# Fitting a helical minibinder to a bacterial kinase

An arginine stood out beside the largely hydrophobic binding site of the target, a non-specific serine/threonine protein kinase from Bacilli.

Target sequence: MSMYQELVDSIIINKKNRLLGYNPSLQLVGTGRSAFVFRIMSSNKAIKVFFPGSSYIAKEEAEVYQSLTSIRYFPSIYETGANYVVMDYIEGETLFDCMTNGRLITEVHIKEIDHALSLAVNCGLNPSDIHLRNIFITPDEQVRLIDVARYRQKKNCKQWNNLKKAHRQFYQKRYFSKKVPSSFLNAIAFLYKKGLIPSYRL

Starting binder: MREFLRVLIRDELDHFSPGGSSRYPDDDGDDDARLRRMTRNLVRGLRRYFGIDVDTASNDMRPIARRAMRQVRRIPAQ

Co-folded model of the target and the binder:
């Protein structure tokens, strides 16, 4: 779609991967290792725009999403360009948001996430990058997963198993726990994203 | 709580890459106030949950934040 390319052309990323500007019809909703994610305010779609040195990942992620098209837990793709992917915008809270806002993460949610990952495995994939910020719980209690670019890597990833163990051992036993210190965890996220910490030098 | 926090911190640090500037032109005016608040929250949390004291004798929050985040990166490694 030439409309999406026009929006992407408005997104200015410099050689140091700094976001300098973008069309006001876009809302920045995420910053990752290799890309920025914007919501298109006129629709329920998102544009993931990759950094100049990482644009090759756009095709890989789009191909993985296409392998997942029959699985309702993953967003649909609407367009792929040289450095971007257009997909469904996921409304809801990430698991990180749930923990900091006091929304309960239930065993049903955990089982749905397991089911989503098992379906990806059945498609010949090997899910990776299963982080608290890549898993959403929607307002109607549905599970959604994003950030699938590494699902064709070969190493077994233990991230989700570690998170499940922590949930079972510490979080769920407390019932409705609101003892997660959001101010502390949000400070870590903010300062890390701003690059003020060791990566600022290294 | 301490051990639960170790898992959450590791997940957070693994999720984000260190690349790119953290500053946007349209965020500059409010970033200093937010930087101060986030740095204080981080220092307070390190002391409360891990017993780590960070030197805060400076008028500039950036060196304080750098010192605090250096400690955060060491926590998951034990």
């Amino acid at each position: 779609m030439s409309m999406y390319q026009e929006l992407v052309d408005s997104i200015i990323i410099n050689k140091k991967n700094r976001l300098l500007g973008y069309n006001p019809s876009l809302q920045l909703v995420g910053t990752g290792r290799s890309a920025f994610v914007f919501r298109i305010m006129s629709s329920n779609k998102a544009i993931k725009v990759f950094f100049p040195g990482s644009s090759y990942i756009a095709k890989e992620e789009a191909e993985v999403y296409q392998s997942l098209t029959s699985i309702r837990y993953f967003p649909s793709i609407y367009e792929t360009g040289a450095n971007y992917v257009v997909m469904d915008y996921i409304e809801g809270e990430t698991l990180f948001d749930c923990m900091t806002n006091g929304r309960l993460i239930t065993e049903v949610h955990i089982k749905e996430i397991d089911h989503a990952l098992s379906l990806a495995v059945n498609c010949g994939l090997n899910p990776s990058d299963i982080h608290l910020r890549n898993i959403f719980i929607t307002p109607d209690e549905q599970v959604r997963l994003i950030d699938v670019a590494r699902y064709r890597q070969k190493k077994n990833c233990k991230q989700w198993n570690n998170l499940k163990k922590a949930h079972r051992q510490f979080y769920q036993k407390r019932y409705f726990s609101k003892k997660v210190p959001s101010s502390f965890l949000n400070a870590i996220a903010f300062l890390y994203k701003k690059g003020l910490i060791p990566s600022y030098r290294l | 709580m301490r051990e639960f926090l170790r898992v959450l911190i590791r997940d957070e640090l693994d999720h984000f890459s260190p690349g790119g500037s953290s500053r946007y032109p349209d965020d500059d005016g409010d970033d200093d106030a937010r930087l101060r608040r986030m740095t204080r929250n981080l220092v307070r949390g390190l002391r409360r949950y891990f017993g780590i004291d960070v030197d805060t004798a400076s008028n500039d929050m950036r060196p304080i934040a750098r010192r605090a985040m250096r400690q955060v990166r060491r926590i998951p490694a034990q």

That residue, Arg133, formed a salt bridge with Glu12 in the first of the binder's three helices. The other two helices lay against the target helix bearing Phe184, Ile188 and Leu191. All structures and changes in binding came from computation, not experiment. Each design was made from the best so far, called the template, which was initially the starting binder.

## Arginine for Asn41, phenylalanine for Met69

The first design had arginine in place of Asn41, which touched target Ser183, and phenylalanine in place of Met69, which met target Ile188, Leu191, Tyr192 and Ile197. The predicted loss was large. No reliable pose emerged to show which replacement was responsible.

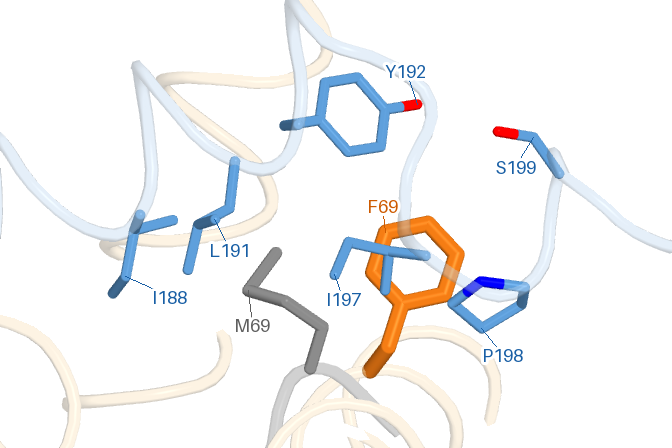
Phenylalanine (orange) in place of Met69 (gray), overlaid on the template's pose, with target Ile188, Leu191 and Tyr192 (blue). Dashes in these pictures mark polar contacts in a single prediction; the text follows the consensus of the predictions, so the two can differ.

## Aspartate for Phe4, arginine for Leu35

In the first helix, Phe4 nestled among target Met99, Ala166, Phe170, Tyr171 and Val180; in the second, Leu35 grazed target Phe190, Leu191 and Leu196. Aspartate in place of Phe4 with arginine in place of Leu35 was predicted to weaken binding greatly. The pose was uncertain, but both charges probably suited their oily surroundings poorly.

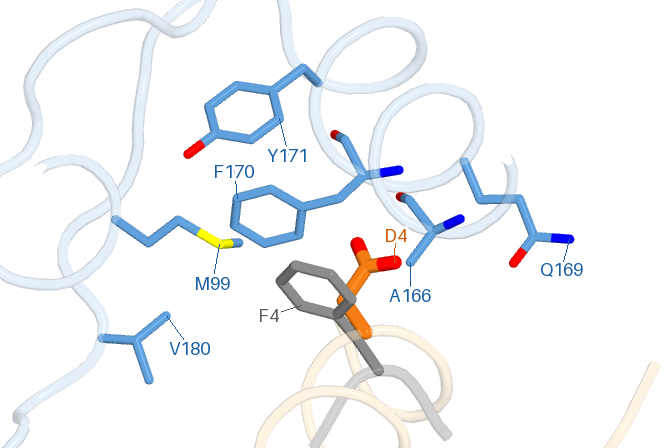
Aspartate in place of Phe4, with target Met99, Phe170 and Val180.

## Valine for Asp11, glutamate for Ser22

Valine went in place of Asp11, which hydrogen-bonded to the target's His131 and Leu132 backbone, and glutamate in place of Ser22, a loop residue brushing target Lys193. The predicted effect was negative. No dependable pose resulted, though valine's lack of a hydrogen-bonding side chain may have contributed.

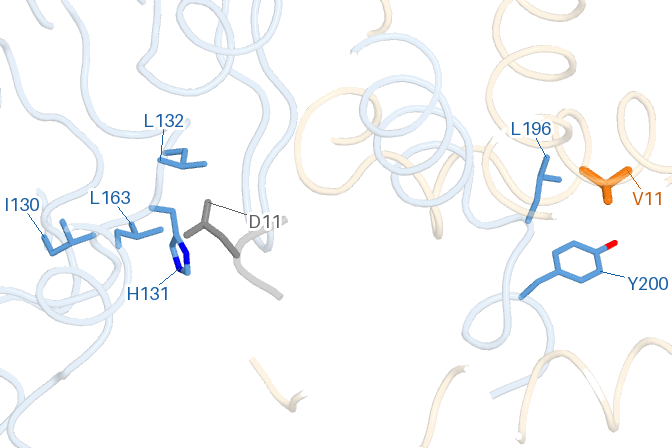
Valine in place of Asp11, overlaid on the template's pose, with target His131 and Leu132.

## Asparagine for Phe16, phenylalanine for Ser22

This design put asparagine in place of Phe16, which rested on target Tyr192 and Lys193, and phenylalanine in place of Ser22, near the same lysine. It was predicted to destabilize the complex severely. Its placement was unclear; losing an aromatic ring from the first helix was one possible cause.

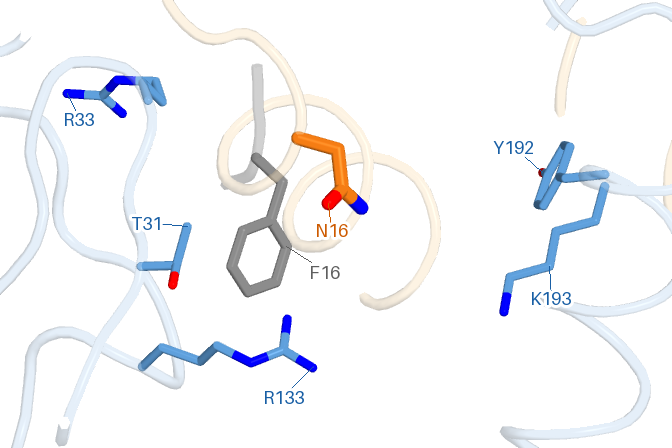
Asparagine in place of Phe16, with target Arg133, Tyr192 and Lys193.

## Glutamine for Ser21

The binder's loop residue Ser21 had no lasting contact with the target. Glutamine in its place brought a large predicted loss and left no credible pose. The contacts did not explain this.

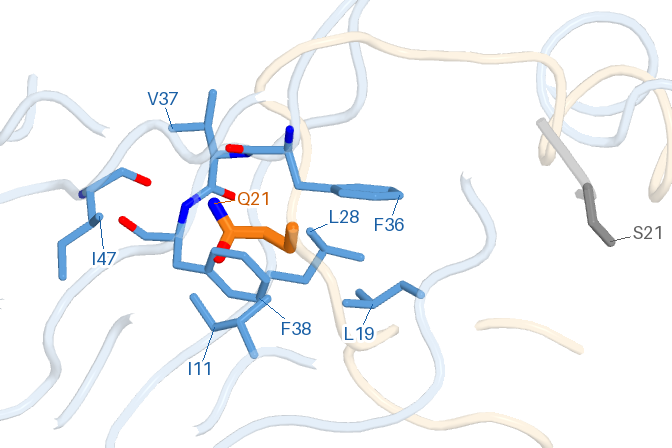
Glutamine in place of Ser21, overlaid on the template's pose, with target Leu28, Phe36 and Val37.

## Phenylalanine for Met69

Phenylalanine in place of Met69 returned alone, where the third helix met target Ile188, Leu191, Tyr192 and Ile197. It was predicted to be highly damaging. With no settled pose, this replacement sufficed to reproduce the first design's result. A rigid ring perhaps could not fit where flexible methionine did.

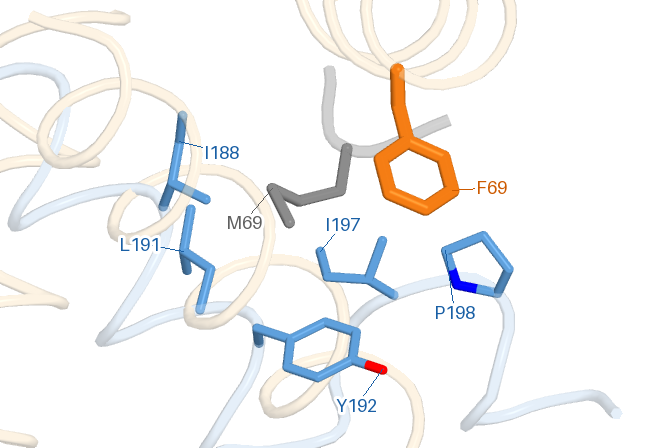
Phenylalanine in place of Met69, overlaid on the template's pose, with target Leu191, Tyr192 and Ile197.

## Asparagine for Gly20, isoleucine for Phe50

Asparagine in place of Gly20, a loop residue without a steady partner, accompanied isoleucine in place of Phe50, which leaned on target Phe184. The predicted effect was strongly negative, and the binder could not be placed reliably. Either reduced loop flexibility or lost aromatic packing might have been responsible.

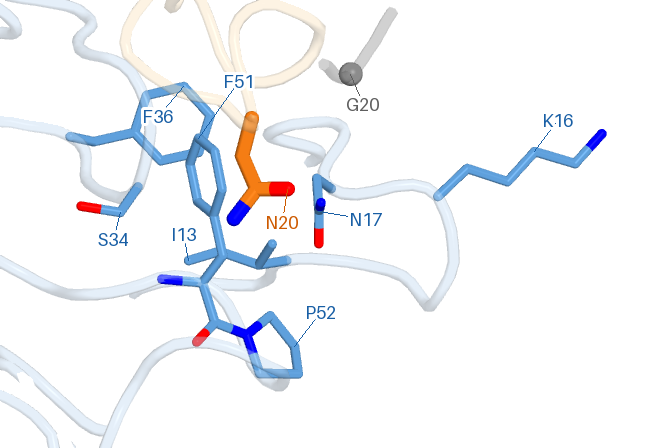
Asparagine in place of Gly20, overlaid on the template's pose, with target Ser34 and Phe36.

## Aspartate for Leu35, alanine for Met38

The second helix received aspartate in place of Leu35, which skimmed target Phe190, Leu191 and Leu196, and alanine in place of Met38, which covered target Ala187 and Phe190. Binding was predicted to weaken sharply. No clear pose remained, plausibly because this helix had lost part of its hydrophobic face.

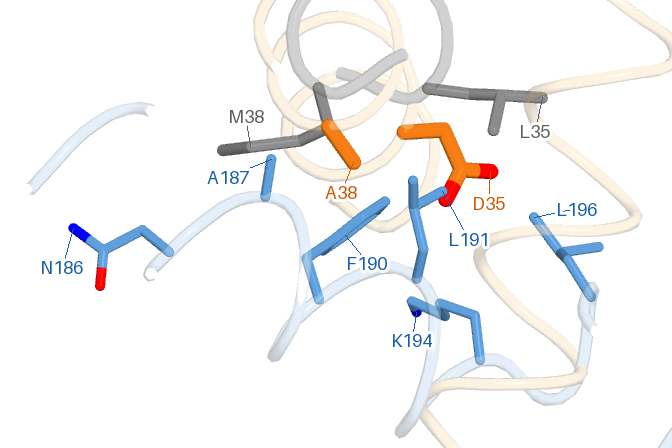
Aspartate and alanine in place of Leu35 and Met38, overlaid on the template's pose, with target Ala187 and Phe190.

## Valine for Tyr24, tyrosine for Leu42

Binder Tyr24 lightly touched target Thr31 and Lys194, while binder Leu42 sat among target Phe184, Ile188 and Leu191. Valine in place of Tyr24 with tyrosine in place of Leu42 gave a large predicted loss. The geometry was unresolved, but the bulkier, more polar tyrosine may have crowded that hydrophobic patch.

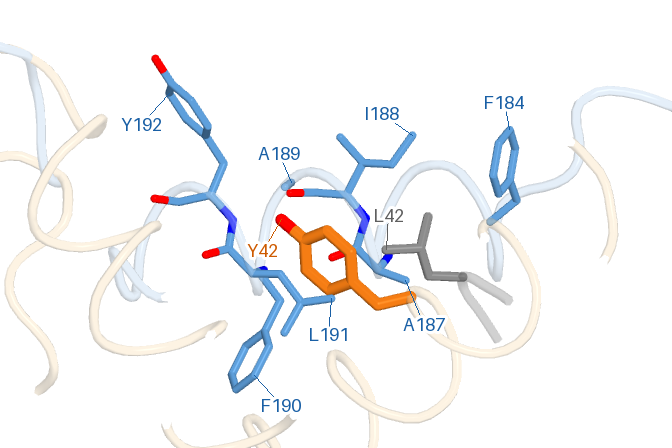
Tyrosine in place of Leu42, overlaid on the template's pose, with target Phe184, Ile188 and Leu191.

## Arginine for Pro18, phenylalanine for Ser22

Arginine went in place of Pro18, which lacked a steady contact, and phenylalanine in place of Ser22, which brushed target Lys193. The pair was predicted to strengthen binding, and this design became the template.

Phe22 lay against target Arg133 and Lys193 and formed a hydrogen bond, backbone to backbone, with target Thr31, which binder Ser21 now touched too. Arg18 sat near the like charge of target Arg150. Ring packing against long basic side chains may have helped, as may freeing the backbone from proline, but neither replacement was tested alone.

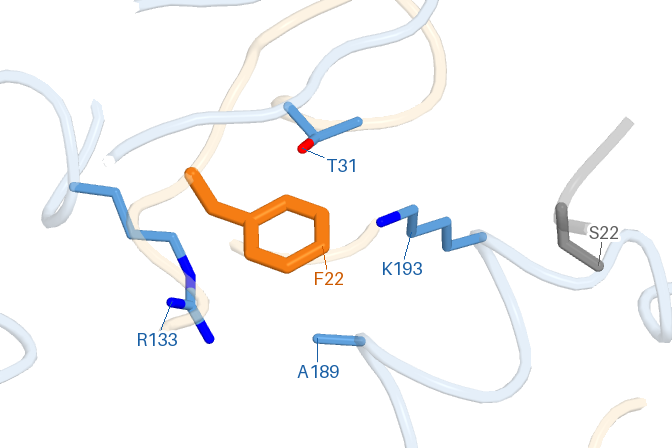
Phenylalanine in place of Ser22, the old binder overlaid on the new pose, with target Thr31, Arg133 and Lys193.

## Lysine for Glu12, methionine for Ser17

In the new template, Glu12 paired with target Arg133 and touched target Phe96, while Ser17 made a backbone hydrogen bond with target Tyr192. Lysine in place of Glu12 with methionine in place of Ser17 was predicted to be very damaging. No trustworthy pose was found; reversing the charge opposite the arginine was a likely contributor.

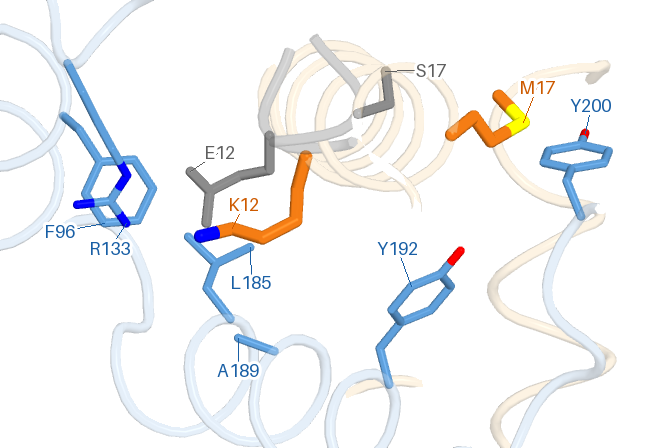
Lysine and methionine in place of Glu12 and Ser17, with target Phe96, Arg133 and Tyr192.

## Arginine for Phe4 and His15

Arginine was put in place of both Phe4, in the pocket around target Met99 and Phe170, and His15, which lay against target His131 and Arg133. A large predicted loss followed, without a convincing pose. One new charge would presumably have faced hydrophobic walls, and the other a like charge.

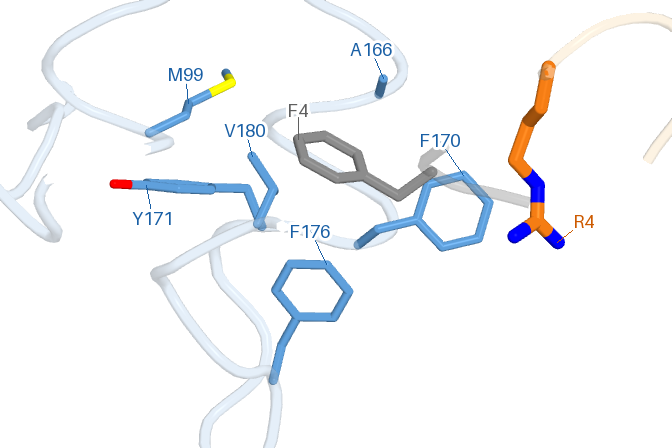
Arginine in place of Phe4, overlaid on the template's pose, with target Met99, Phe170 and Phe176.

## Tryptophan for Phe16, histidine for Leu42

Tryptophan in place of Phe16, which now touched target Arg133, Ala189 and Tyr192, came with histidine in place of Leu42, amid target Phe184, Ile188 and Leu191. Together they were predicted to destabilize the complex greatly. The arrangement stayed uncertain, leaving tryptophan's bulk and histidine's polarity as possible causes.

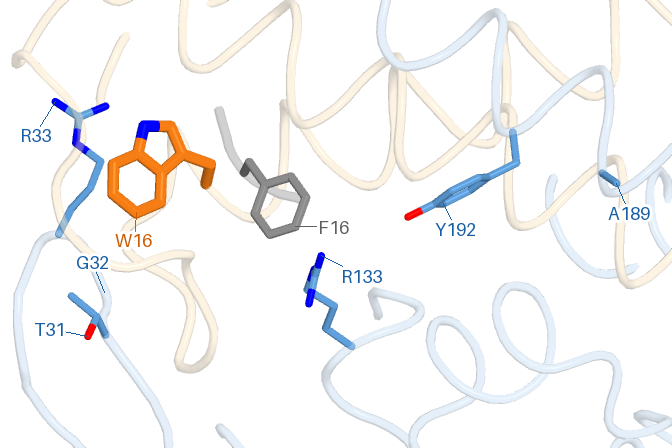
Tryptophan in place of Phe16, with target Arg133, Ala189 and Tyr192.

## Arginine for Phe4, valine for Leu42

Arginine in place of Phe4, in the target's Phe170 pocket, was combined with valine in place of Leu42, on the target's Phe184 patch. The predicted effect was heavily negative.

Arg4 hydrogen-bonded to the target backbone at Met99, Tyr175 and Lys178 but gave up Ala166 and Phe170. The shorter Val42 no longer reached Phe184, and binder Phe22 lost its bond to target Thr31. The new hydrogen bonds apparently could not repay these losses.

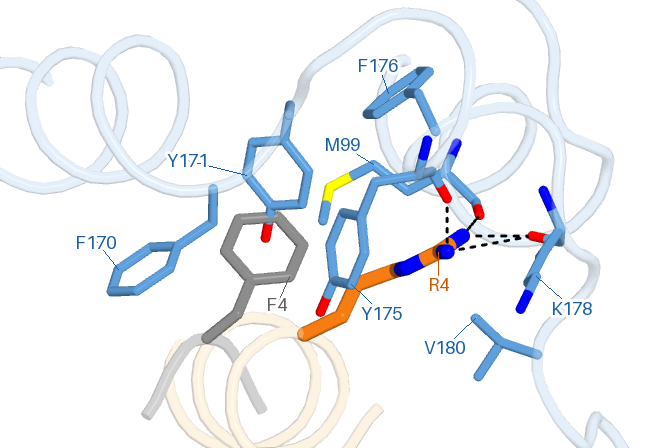
Arginine in place of Phe4, with target Met99, Tyr175 and Lys178.

## Valine for Phe4, glutamine for Phe22

Valine went in place of Phe4, in the same pocket, and glutamine in place of Phe22, which engaged target Thr31, Arg133 and Lys193. These replacements were predicted to weaken binding substantially. Val4 kept only target Phe170, and Gln22 held no steady contact. Binder Asp11 gained a salt bridge to Arg133, but the lost ring packing probably outweighed it.

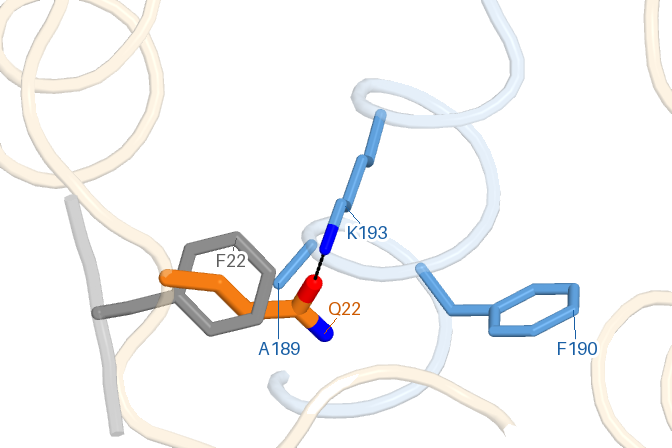
Glutamine in place of Phe22, the old binder overlaid on the new pose, with target Ala189, Phe190 and Lys193.

## Tryptophan for Arg66

In the third helix, Arg66 only just reached target Leu196. Tryptophan in its place was predicted to be tolerated, with essentially no change, and was not carried forward. Trp66 touched target Pro198, whose backbone gained a hydrogen bond from binder Arg73, seemingly to little net benefit.

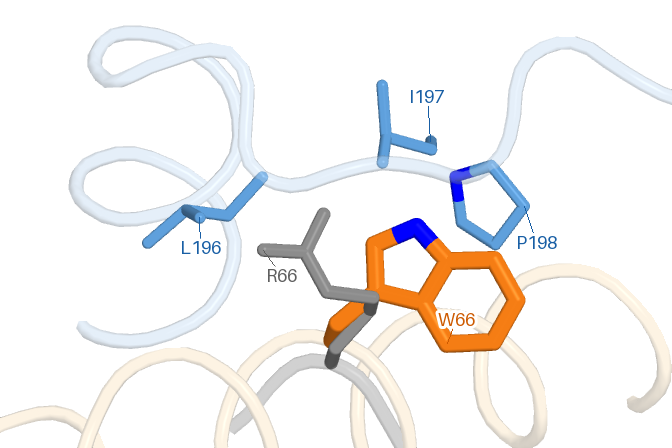
Tryptophan in place of Arg66, with target Leu196, Ile197 and Pro198.

## Phenylalanine for Ser21

By now binder Ser21 touched target Thr31. Phenylalanine in its place gave a predicted gain and entered the template. The ring spread across the target's Gly30, Thr31, Gly32, Ala35, Phe36, Val37 and Lys48. Glycines leave backbone exposed, probably offering a flat ring a broad surface to cover. Glutamine, tried on the earlier template, had no such face.

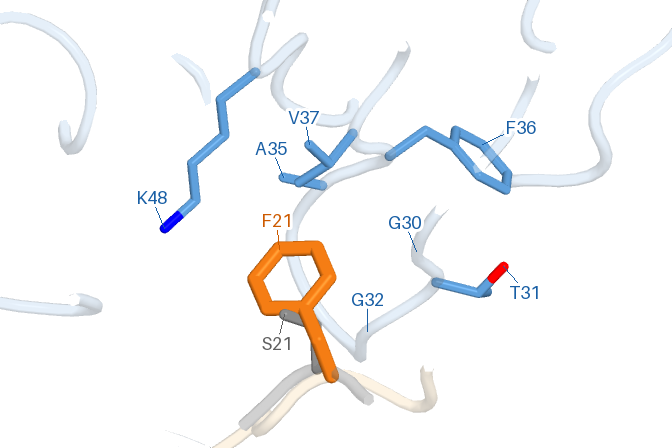
Phenylalanine in place of Ser21, with target Gly30, Thr31, Val37 and Lys48.

## Tyrosine for His15, arginine for Tyr24

Tyrosine in place of His15, against target His131 and Arg133, was paired with arginine in place of Tyr24, then resting on target Phe190 and Lys193. The combination was predicted to be advantageous and was kept.

Tyr15 retained both partners, whereas Arg24 merely grazed Lys193. Binder Arg66 gained contacts with target Arg201 and Leu202, while binder Glu3 and Phe4 lost some packing. The larger ring may have covered Arg133 better, but the contacts did not single out either replacement.

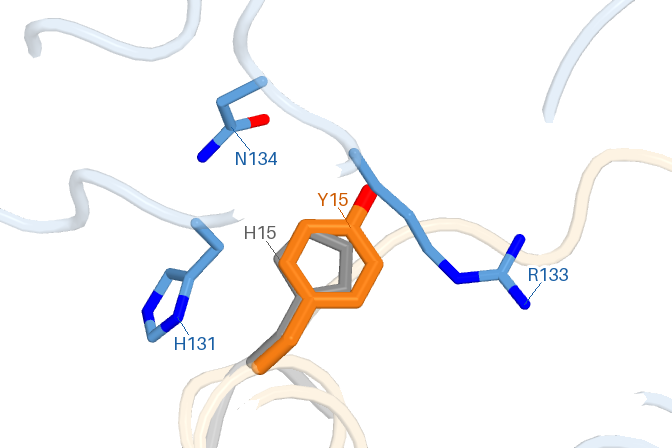
Tyrosine in place of His15, with target His131, Arg133 and Asn134.

## The resulting binder

That last design was the best overall, with a large predicted gain over the start. It carried Tyr15, Arg18, Phe21, Phe22 and Arg24. Its Arg18, although still near target Arg150, formed a salt bridge with target Asp129.

Final sequence: MREFLRVLIRDELDYFSRGGFFRRPDDDGDDDARLRRMTRNLVRGLRRYFGIDVDTASNDMRPIARRAMRQVRRIPAQ

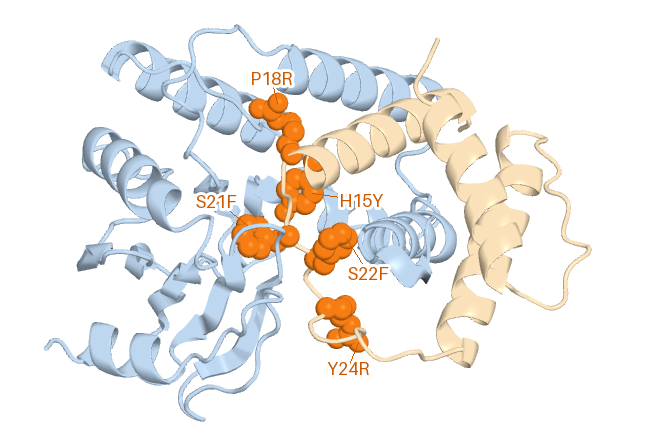
The whole final complex, with the target pale blue, the binder pale orange and side chains differing from the start as orange spheres.

## What the target wanted

The predictions favored a hydrophobic helical face on the binder: Phe4 in the target's Met99 and Phe170 pocket, Phe16 against target Tyr192, and Met38, Leu42, Phe50 and Met69 along the target's Phe184 helix. Beside that face, they favored acidic Asp11 and Glu12 opposite target His131 and Arg133, with a ring at binder position 15 covering both. In the binder's loop, they favored phenylalanines at 21 and 22, reaching the target's glycine-rich stretch and Lys193.

They disfavored designs that charged or shrank position 4, reversed the charge at 12, or altered the size or polarity of positions 16 and 42. Those lessons rested on paired replacements and remained inferences. The clearest predicted preferences came from single replacements: phenylalanine rather than serine or glutamine at binder position 21, and flexible methionine rather than phenylalanine at 69.